Client: The target is bacterial ATP synthase subunit F.

Target sequence: MKFFLISDNVDTKMGMRFAGIDGVVVHTEEEVTRELTKAMEREDVAVILMTETLVSLCPDLIYDLKLNRKKPLIVEIPDRHGNGRTKDSITKYVQDAIGVKL

Starting minibinder: DHYTARLIALAIEEVMAAKRELEIQYASNIIKLKKVIAAERRGDGPEQELKEAKERHRMKIKIAAAAIEWLKNAEKDLRGLQ

Computed backbone of the complex, before any changes:
């Protein structure tokens, strides 16, 4: 049984690595697509863990992969460590772009 | 580390929820494919699709169950280190 993490932050990557789960840190839809596609081609990976921020970047791709593949299992985990970041936040950028305050 | 143990506990909950959803989808998809087979009554296509859908769902459910057990063991070991 092997897990692979695709994370939007280093803290989640390092925390999971402490449990023996390797991963990568990515920030853009292009990076997510590339790393997700690479992980899907690995026969030794049974479960892909993704932080919820990254799932929201490519929802159609993830839906398609979940529907059409035997493995790996794609599971979203909440990213609670990054929720309170006040300096620079992808959430703040999205809010500004669409004019919604959260 | 408390943070890692919390991450693992969250992952356990998410895999359990995913497993429940797969079990529901398995029943629904099987019913849907059986209706297509009954309506079309054509060659081996619909029967092969049903067989493949059953295998996909069984494989995913098996993977989810194994992942839950692996994650529970990892959480236990992390709590023992703290």
């Amino acid at each position: 049984m092997k897990f692979f993490l695709i994370s939007d932050n280093v803290d989640t990557k390092m925390g999971m690595r402490f449990a023996g789960i390797d991963g990568v840190v990515v920030h853009t839809e292009e990076e997510v697509t590339r790393e997700l596609t690479k992980a899907m081609e690995r026969e030794d990976v049974a479960v892909i863990l993704m932080t919820e921020t990254l799932v929201s970047l490519c929802p159609d791709l993830i839906y398609d992969l979940k529907l059409n593949r035997k493995k790996p299992l794609i599971v979203e985990i909440p990213d609670r460590h990054g929720n309170g970041r006040t300096k620079d936040s992808i959430t703040k950028y999205v809010q500004d772009a669409i004019g919604v305050k959260l | 580390d408390h943070y890692t143990a919390r991450l693992i506990a969250l992952a356990i909950e998410e895999v359990m929820a995913a497993k429940r959803e797969l079990e529901i989808q398995y029943a629904s998809n099987i019913i849907k494919l059986k209706k297509v087979i009954a309506a079309e009554r054509r060659g081996d296509g619909p029967e092969q699709e049903l067989k493949e859908a059953k295998e996909r769902h069984r494989m995913k459910i098996k993977i989810a169950a194994a992942a839950i057990e692996w994650l529970k063991n990892a959480e236990k070991d992390l709590r023992g280190l703290q």

Consultant: All the structures and binding effects here come from computation rather than measurement.

Client: What does L50F do in the binder's second helix?

Consultant: Predicted binding is far weaker than for the starting design. L50 has no steady contact with the target, yet the mutant cannot be placed with confidence. The contacts don't explain this, though the larger ring may disturb the binder's own fold.

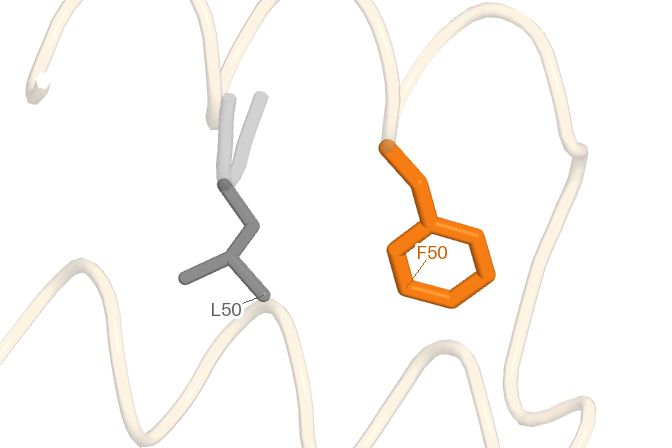
L50F overlaid on the earlier pose, with the old side chain gray and the new one orange; target residues, blue in close-ups, are too distant to appear. These views use one predicted model apiece and draw its polar contacts as dashes; the description keeps to bonds found in a majority of the models.

Client: And Y3K, in the binder's first helix?

Consultant: This mutant is expected to be a weaker binder than the start. Y3 rests against target D11 and G15, whereas lysine leaves the pose uncertain. A flat ring probably covers this helical surface better than a flexible, charged chain, even with an acidic residue nearby.

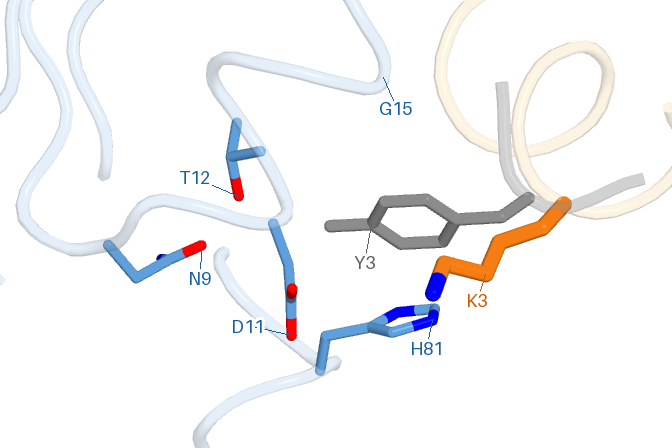
Y3K on the earlier pose, with target N9, D11, T12, G15 and H81.

Client: How does E13Y fare, further along that helix?

Consultant: It is superior by the score and becomes the best design so far. Glutamate has no steady partner, while tyrosine lies against target Y93, V94 and A97. Binder D1 also loses its contact with target F18. The gain could come from the new nonpolar packing or from removing the charge.

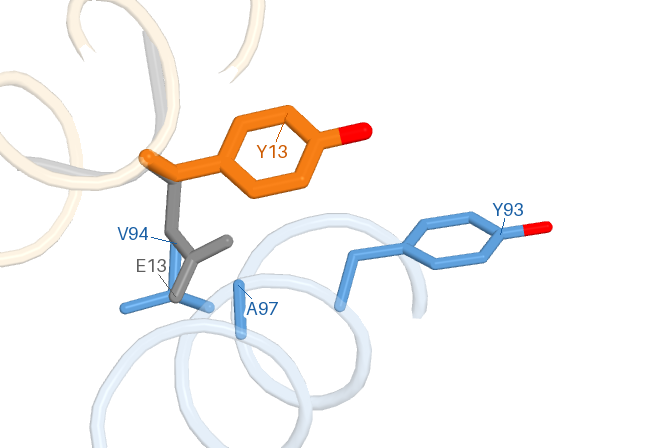
E13Y in the new pose, with target Y93, V94 and A97.

Client: What if Y13F then removes the hydroxyl?

Consultant: Predicted binding is about the same, so Y13 stays. Phenylalanine keeps none of the tyrosine's contacts steadily, while binder R56 gains one with target N68. That suggests the packing around target Y93 is not essential to the earlier gain.

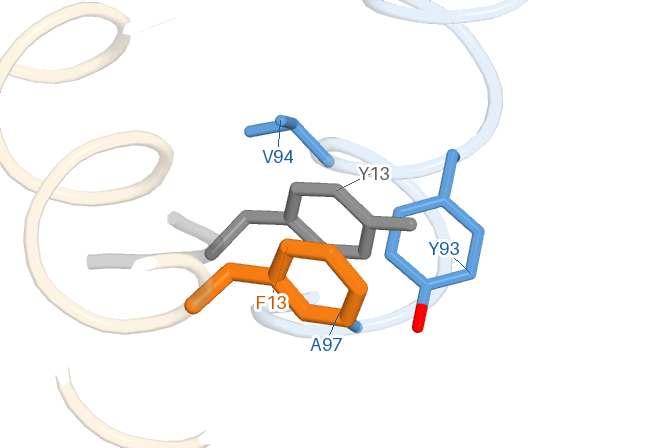
Y13F beside target Y93, V94 and A97.

Client: What about A67L in the second helix?

Consultant: The mutant is far inferior by the score to the best design so far. A67 sits against target M1 and the strand residue F3, and with leucine no reliable pose emerges. The helix probably lies so close here that a methyl group fits and a larger side chain does not.

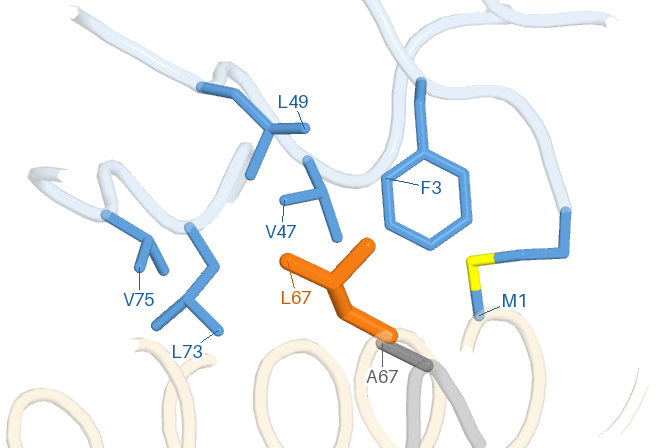
A67L on the earlier pose, among target M1, F3, V47, L49, L73 and V75.

Client: And L78I, toward the end of that helix?

Consultant: Predicted binding hardly changes, and L78 is kept. Leucine only grazes target F18 and A19. Isoleucine settles against A19, and binder I63 picks up target L73. Either branched, nonpolar shape seems acceptable here.

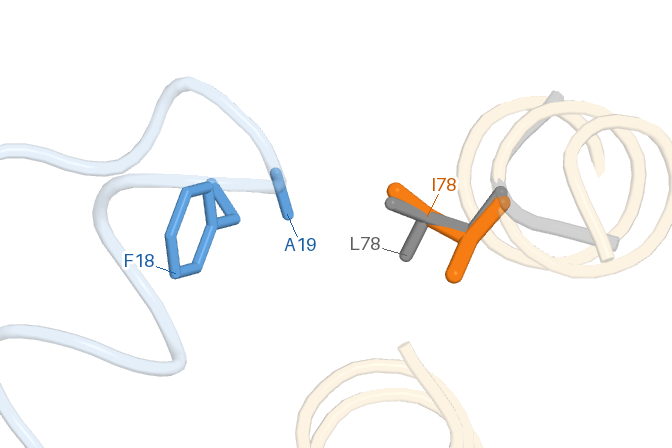
L78I in the new pose, with target F18 and A19.

Client: What happens with I63T?

Consultant: It is expected to be a weaker binder, so I63 stays. From the second helix, isoleucine touches target A46 and K71; threonine keeps A46 and trades K71 for L73. Being smaller and more polar, threonine probably covers this largely nonpolar patch less well.

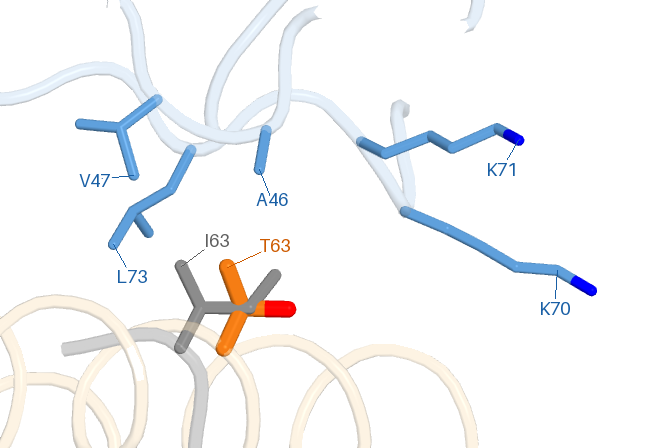
I63T among target A46, V47, K70, K71 and L73.

Client: How about L71N, on the same face of the helix?

Consultant: Predicted binding is far weaker. L71 leans on the ring of target F3, and the asparagine mutant has no dependable pose. A short amide is likely a poor substitute, since burying it takes away its water without offering hydrogen bonds in return.

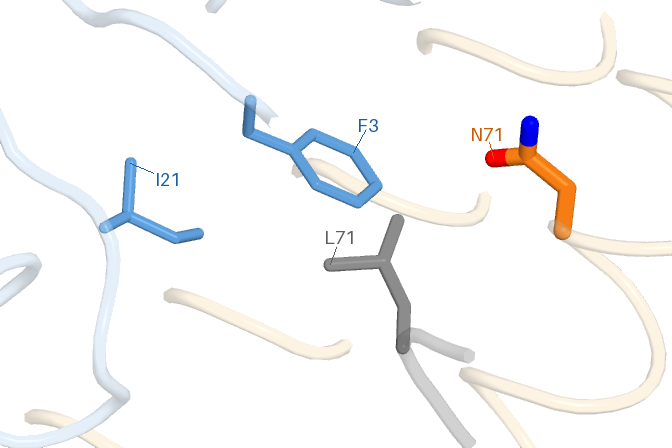
L71N on the earlier pose, near target F3 and I21.

Client: What does W70I do next door?

Consultant: By the score, it is far inferior. Tryptophan spans target M1, F3 and I21, while isoleucine reaches only M1 and F3. Elsewhere, binder T4 loses target A19 and binder R56 gains target N68. The breadth of the indole ring appears to matter on this hydrophobic surface.

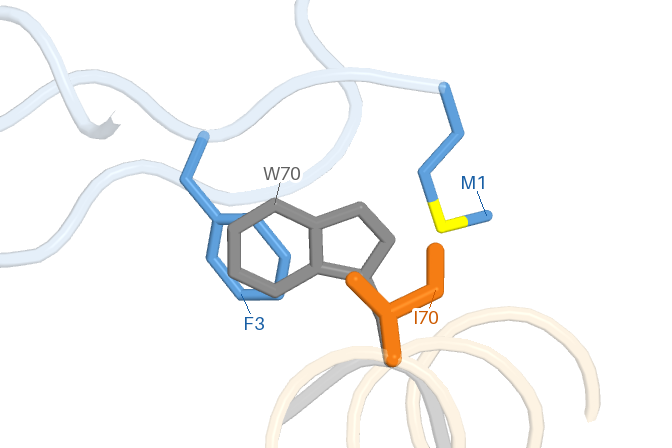
W70I in the new pose, with target M1 and F3.

Client: And W70F, which keeps an aromatic ring?

Consultant: This too is expected to be a far weaker binder, so W70 remains. The packing against target M1, F3 and I21 gives way to an uncertain pose. Together, the two mutants suggest that neither hydrophobicity nor aromaticity is enough without tryptophan's size and shape.

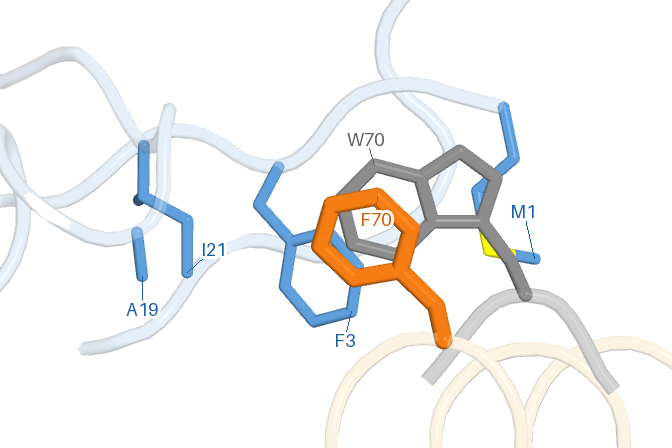
W70F with target M1, F3, A19 and I21.

Client: What comes of K60Q, earlier in the second helix?

Consultant: Predicted binding is stronger, and K60Q joins E13Y in the best design so far. Lysine hydrogen bonds to the backbone of target K66 and R69 and lies against K70. Glutamine keeps the R69 bond and the K70 contact, gives up K66 and adds L73. Binder R56 and I63 also gain target N68 and L73, respectively. This stretch of the target is rich in positive charge, so a neutral hydrogen bond donor plausibly suits it better.

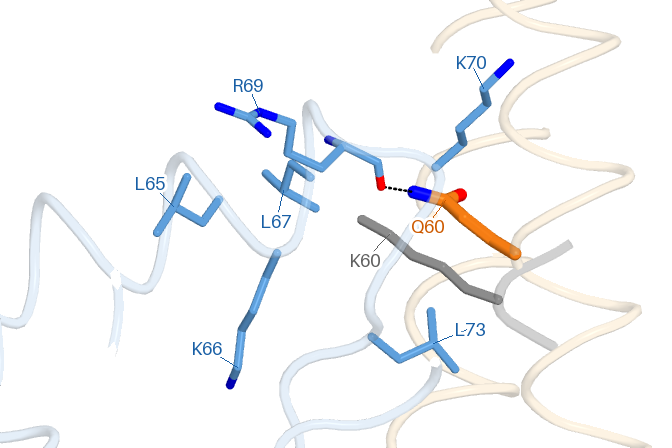
K60Q with target L65, K66, L67, R69, K70 and L73.

Client: What about Q60R at the same position?

Consultant: That mutant is far inferior by the score, and Q60 stays. Arginine retains glutamine's contacts and adds hydrogen bonds to the backbone of target K66 and L67. However, binder Y3, L10 and Y13 lose target K87, V94 and A97, respectively. Restoring a positive charge beside basic residues, along with those losses, may outweigh the extra bonds.

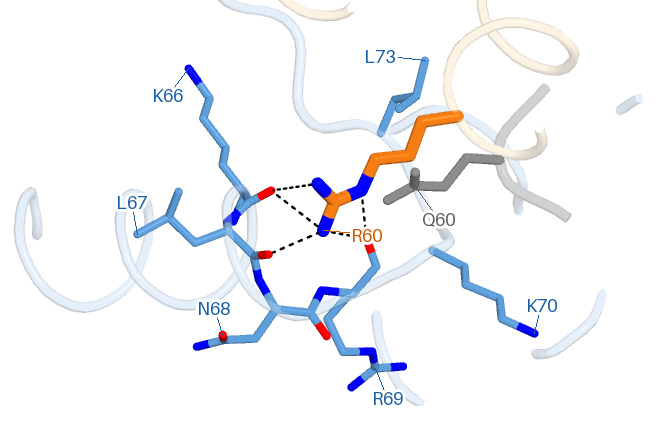
Q60R with target K66, L67, N68, R69, K70 and L73.

Client: Back on the first helix, how does A11V compare?

Consultant: It is level by the score, so A11 is retained. Alanine just brushes target M16, whereas valine presses against M16 and L49. Meanwhile, binder T4 loses target G15 and binder L10 loses target I90, so the gains and losses may cancel.

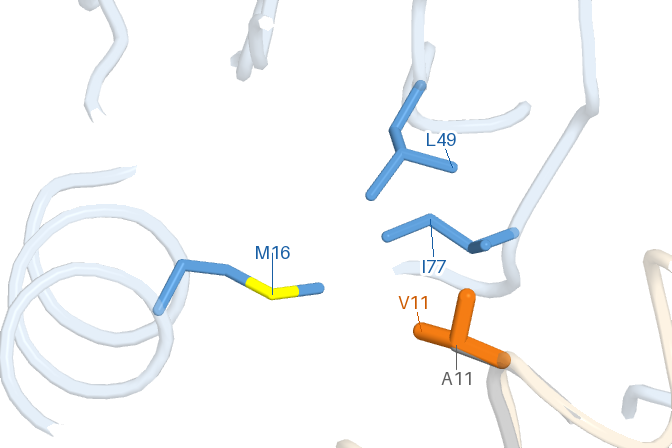
A11V in the new pose, with target M16, L49 and I77.

Client: And L71Q in the second helix?

Consultant: It is expected to be a far weaker binder. Where leucine meets target F3, glutamine yields no trustworthy placement. It is longer than asparagine but fares similarly, which points to a need for nonpolar surface here.

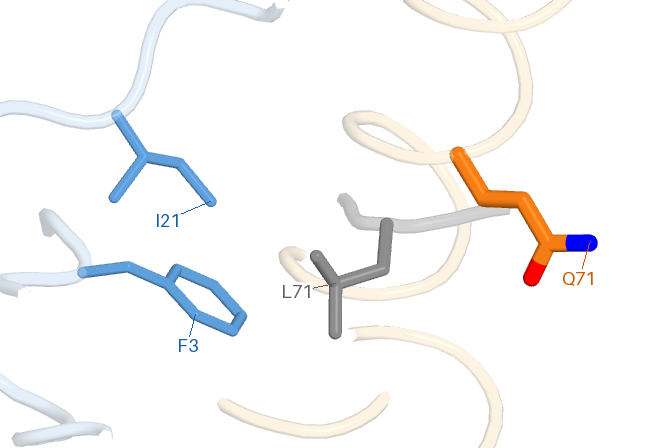
L71Q near target F3 and I21.

Client: What does E14L do in the first helix?

Consultant: Predicted binding is far stronger, making this mutant the best design so far. Glutamate touches target I77 and P78; leucine keeps both and adds T12 and M16. The pose also shifts. Binder Y3 gains a hydrogen bond to target D11 but leaves G15 and K87, binder L7 gains target D11 and M14, and binder T4 loses its hydrogen bond to the backbone of target G15. Replacing a charge with hydrocarbon in a mostly nonpolar site is the likely benefit, though the shift may contribute.

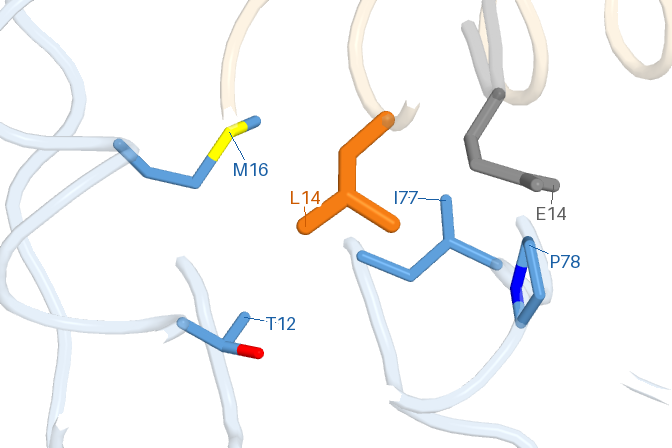
E14L in the new pose, with target T12, M16, I77 and P78.

Client: How about E21V, two turns further on?

Consultant: Predicted binding is essentially unchanged, and E21 stays. Both side chains lie against the target strand residue V75. Valine finds no additional partner, which may be why replacing this glutamate brings no benefit.

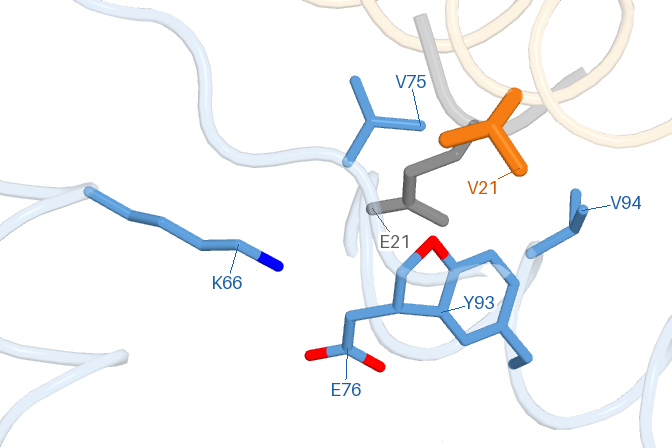
E21V with target K66, V75, E76, Y93 and V94.

Client: What does Y13V do in this design?

Consultant: It is expected to bind about equally well, so Y13 is kept. In the shifted pose, tyrosine touches target P78, while valine has no lasting contact. As with phenylalanine, this hints that losing glutamate matters more than any particular packing, although the two comparisons involve different poses.

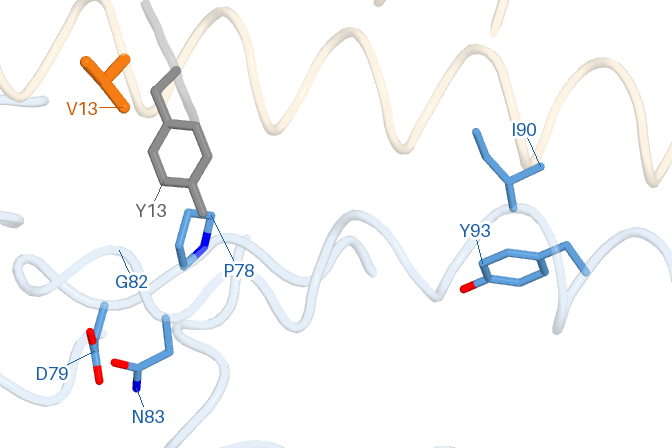
Y13V with target P78, D79, G82, N83, I90 and Y93.

Client: And A17M, also in the first helix?

Consultant: The score is about the same, and A17 stays. Alanine and methionine both contact the target loop residue P78. There seems to be room for a longer side chain, but it reaches nothing new.

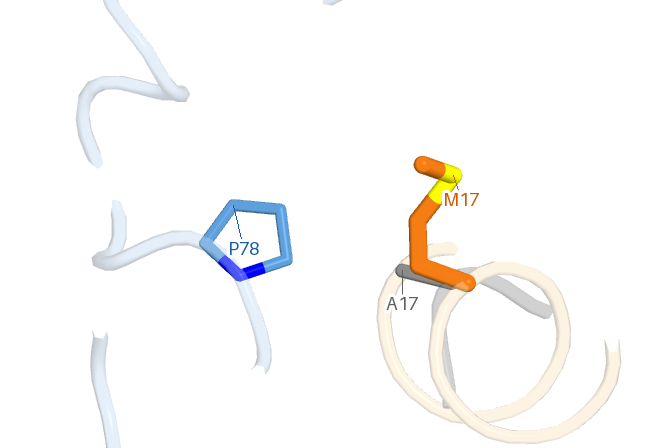
A17M beside target P78.

Client: Which design comes out best overall?

Consultant: The one carrying E13Y, E14L and K60Q. It is expected to be a far stronger binder than the start, and its interface is predicted with confidence.

Final sequence: DHYTARLIALAIYLVMAAKRELEIQYASNIIKLKKVIAAERRGDGPEQELKEAKERHRMQIKIAAAAIEWLKNAEKDLRGLQ

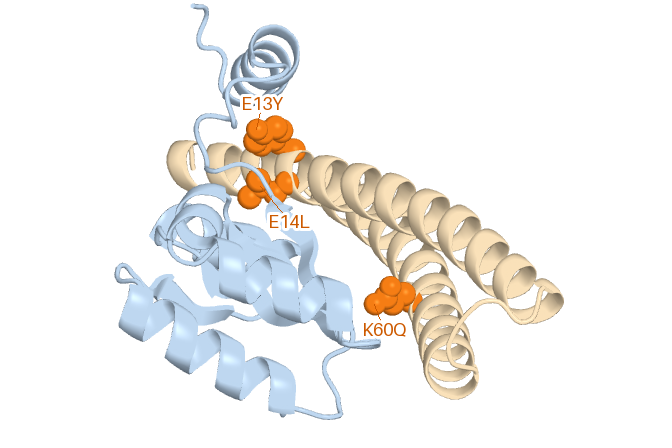
The whole final complex, with the target pale blue, the binder pale orange and the side chains that differ from the start as orange spheres.

Client: So what does this target want from a binder?

Consultant: The predictions favor nonpolar packing from both helices, with hydrogen bonds alongside. On the binder's second helix, they favor a small A67, a broad W70 and a nonpolar L71 over the target patch formed by M1, F3 and I21, with I63 against target A46, K71 and L73. At binder position 60, neutral glutamine is preferred for bonding to the backbone of the target's basic loop.

On the first helix, they favor leucine at 14, against target T12, M16, I77 and P78, and tyrosine at 3, beside target D11. An uncharged residue seems sufficient at 13. Binder positions 11, 17, 21 and 78 accept the nonpolar replacements tried, with no clear gain.

The predictions argue against positive charge at binder position 60, lysine at 3, glutamate at 13 or 14, polar side chains at 63 or 71, and smaller ones at 70. They also disfavor extra bulk at 67 and phenylalanine at 50, even though the leucine at 50 makes no steady contact with the target.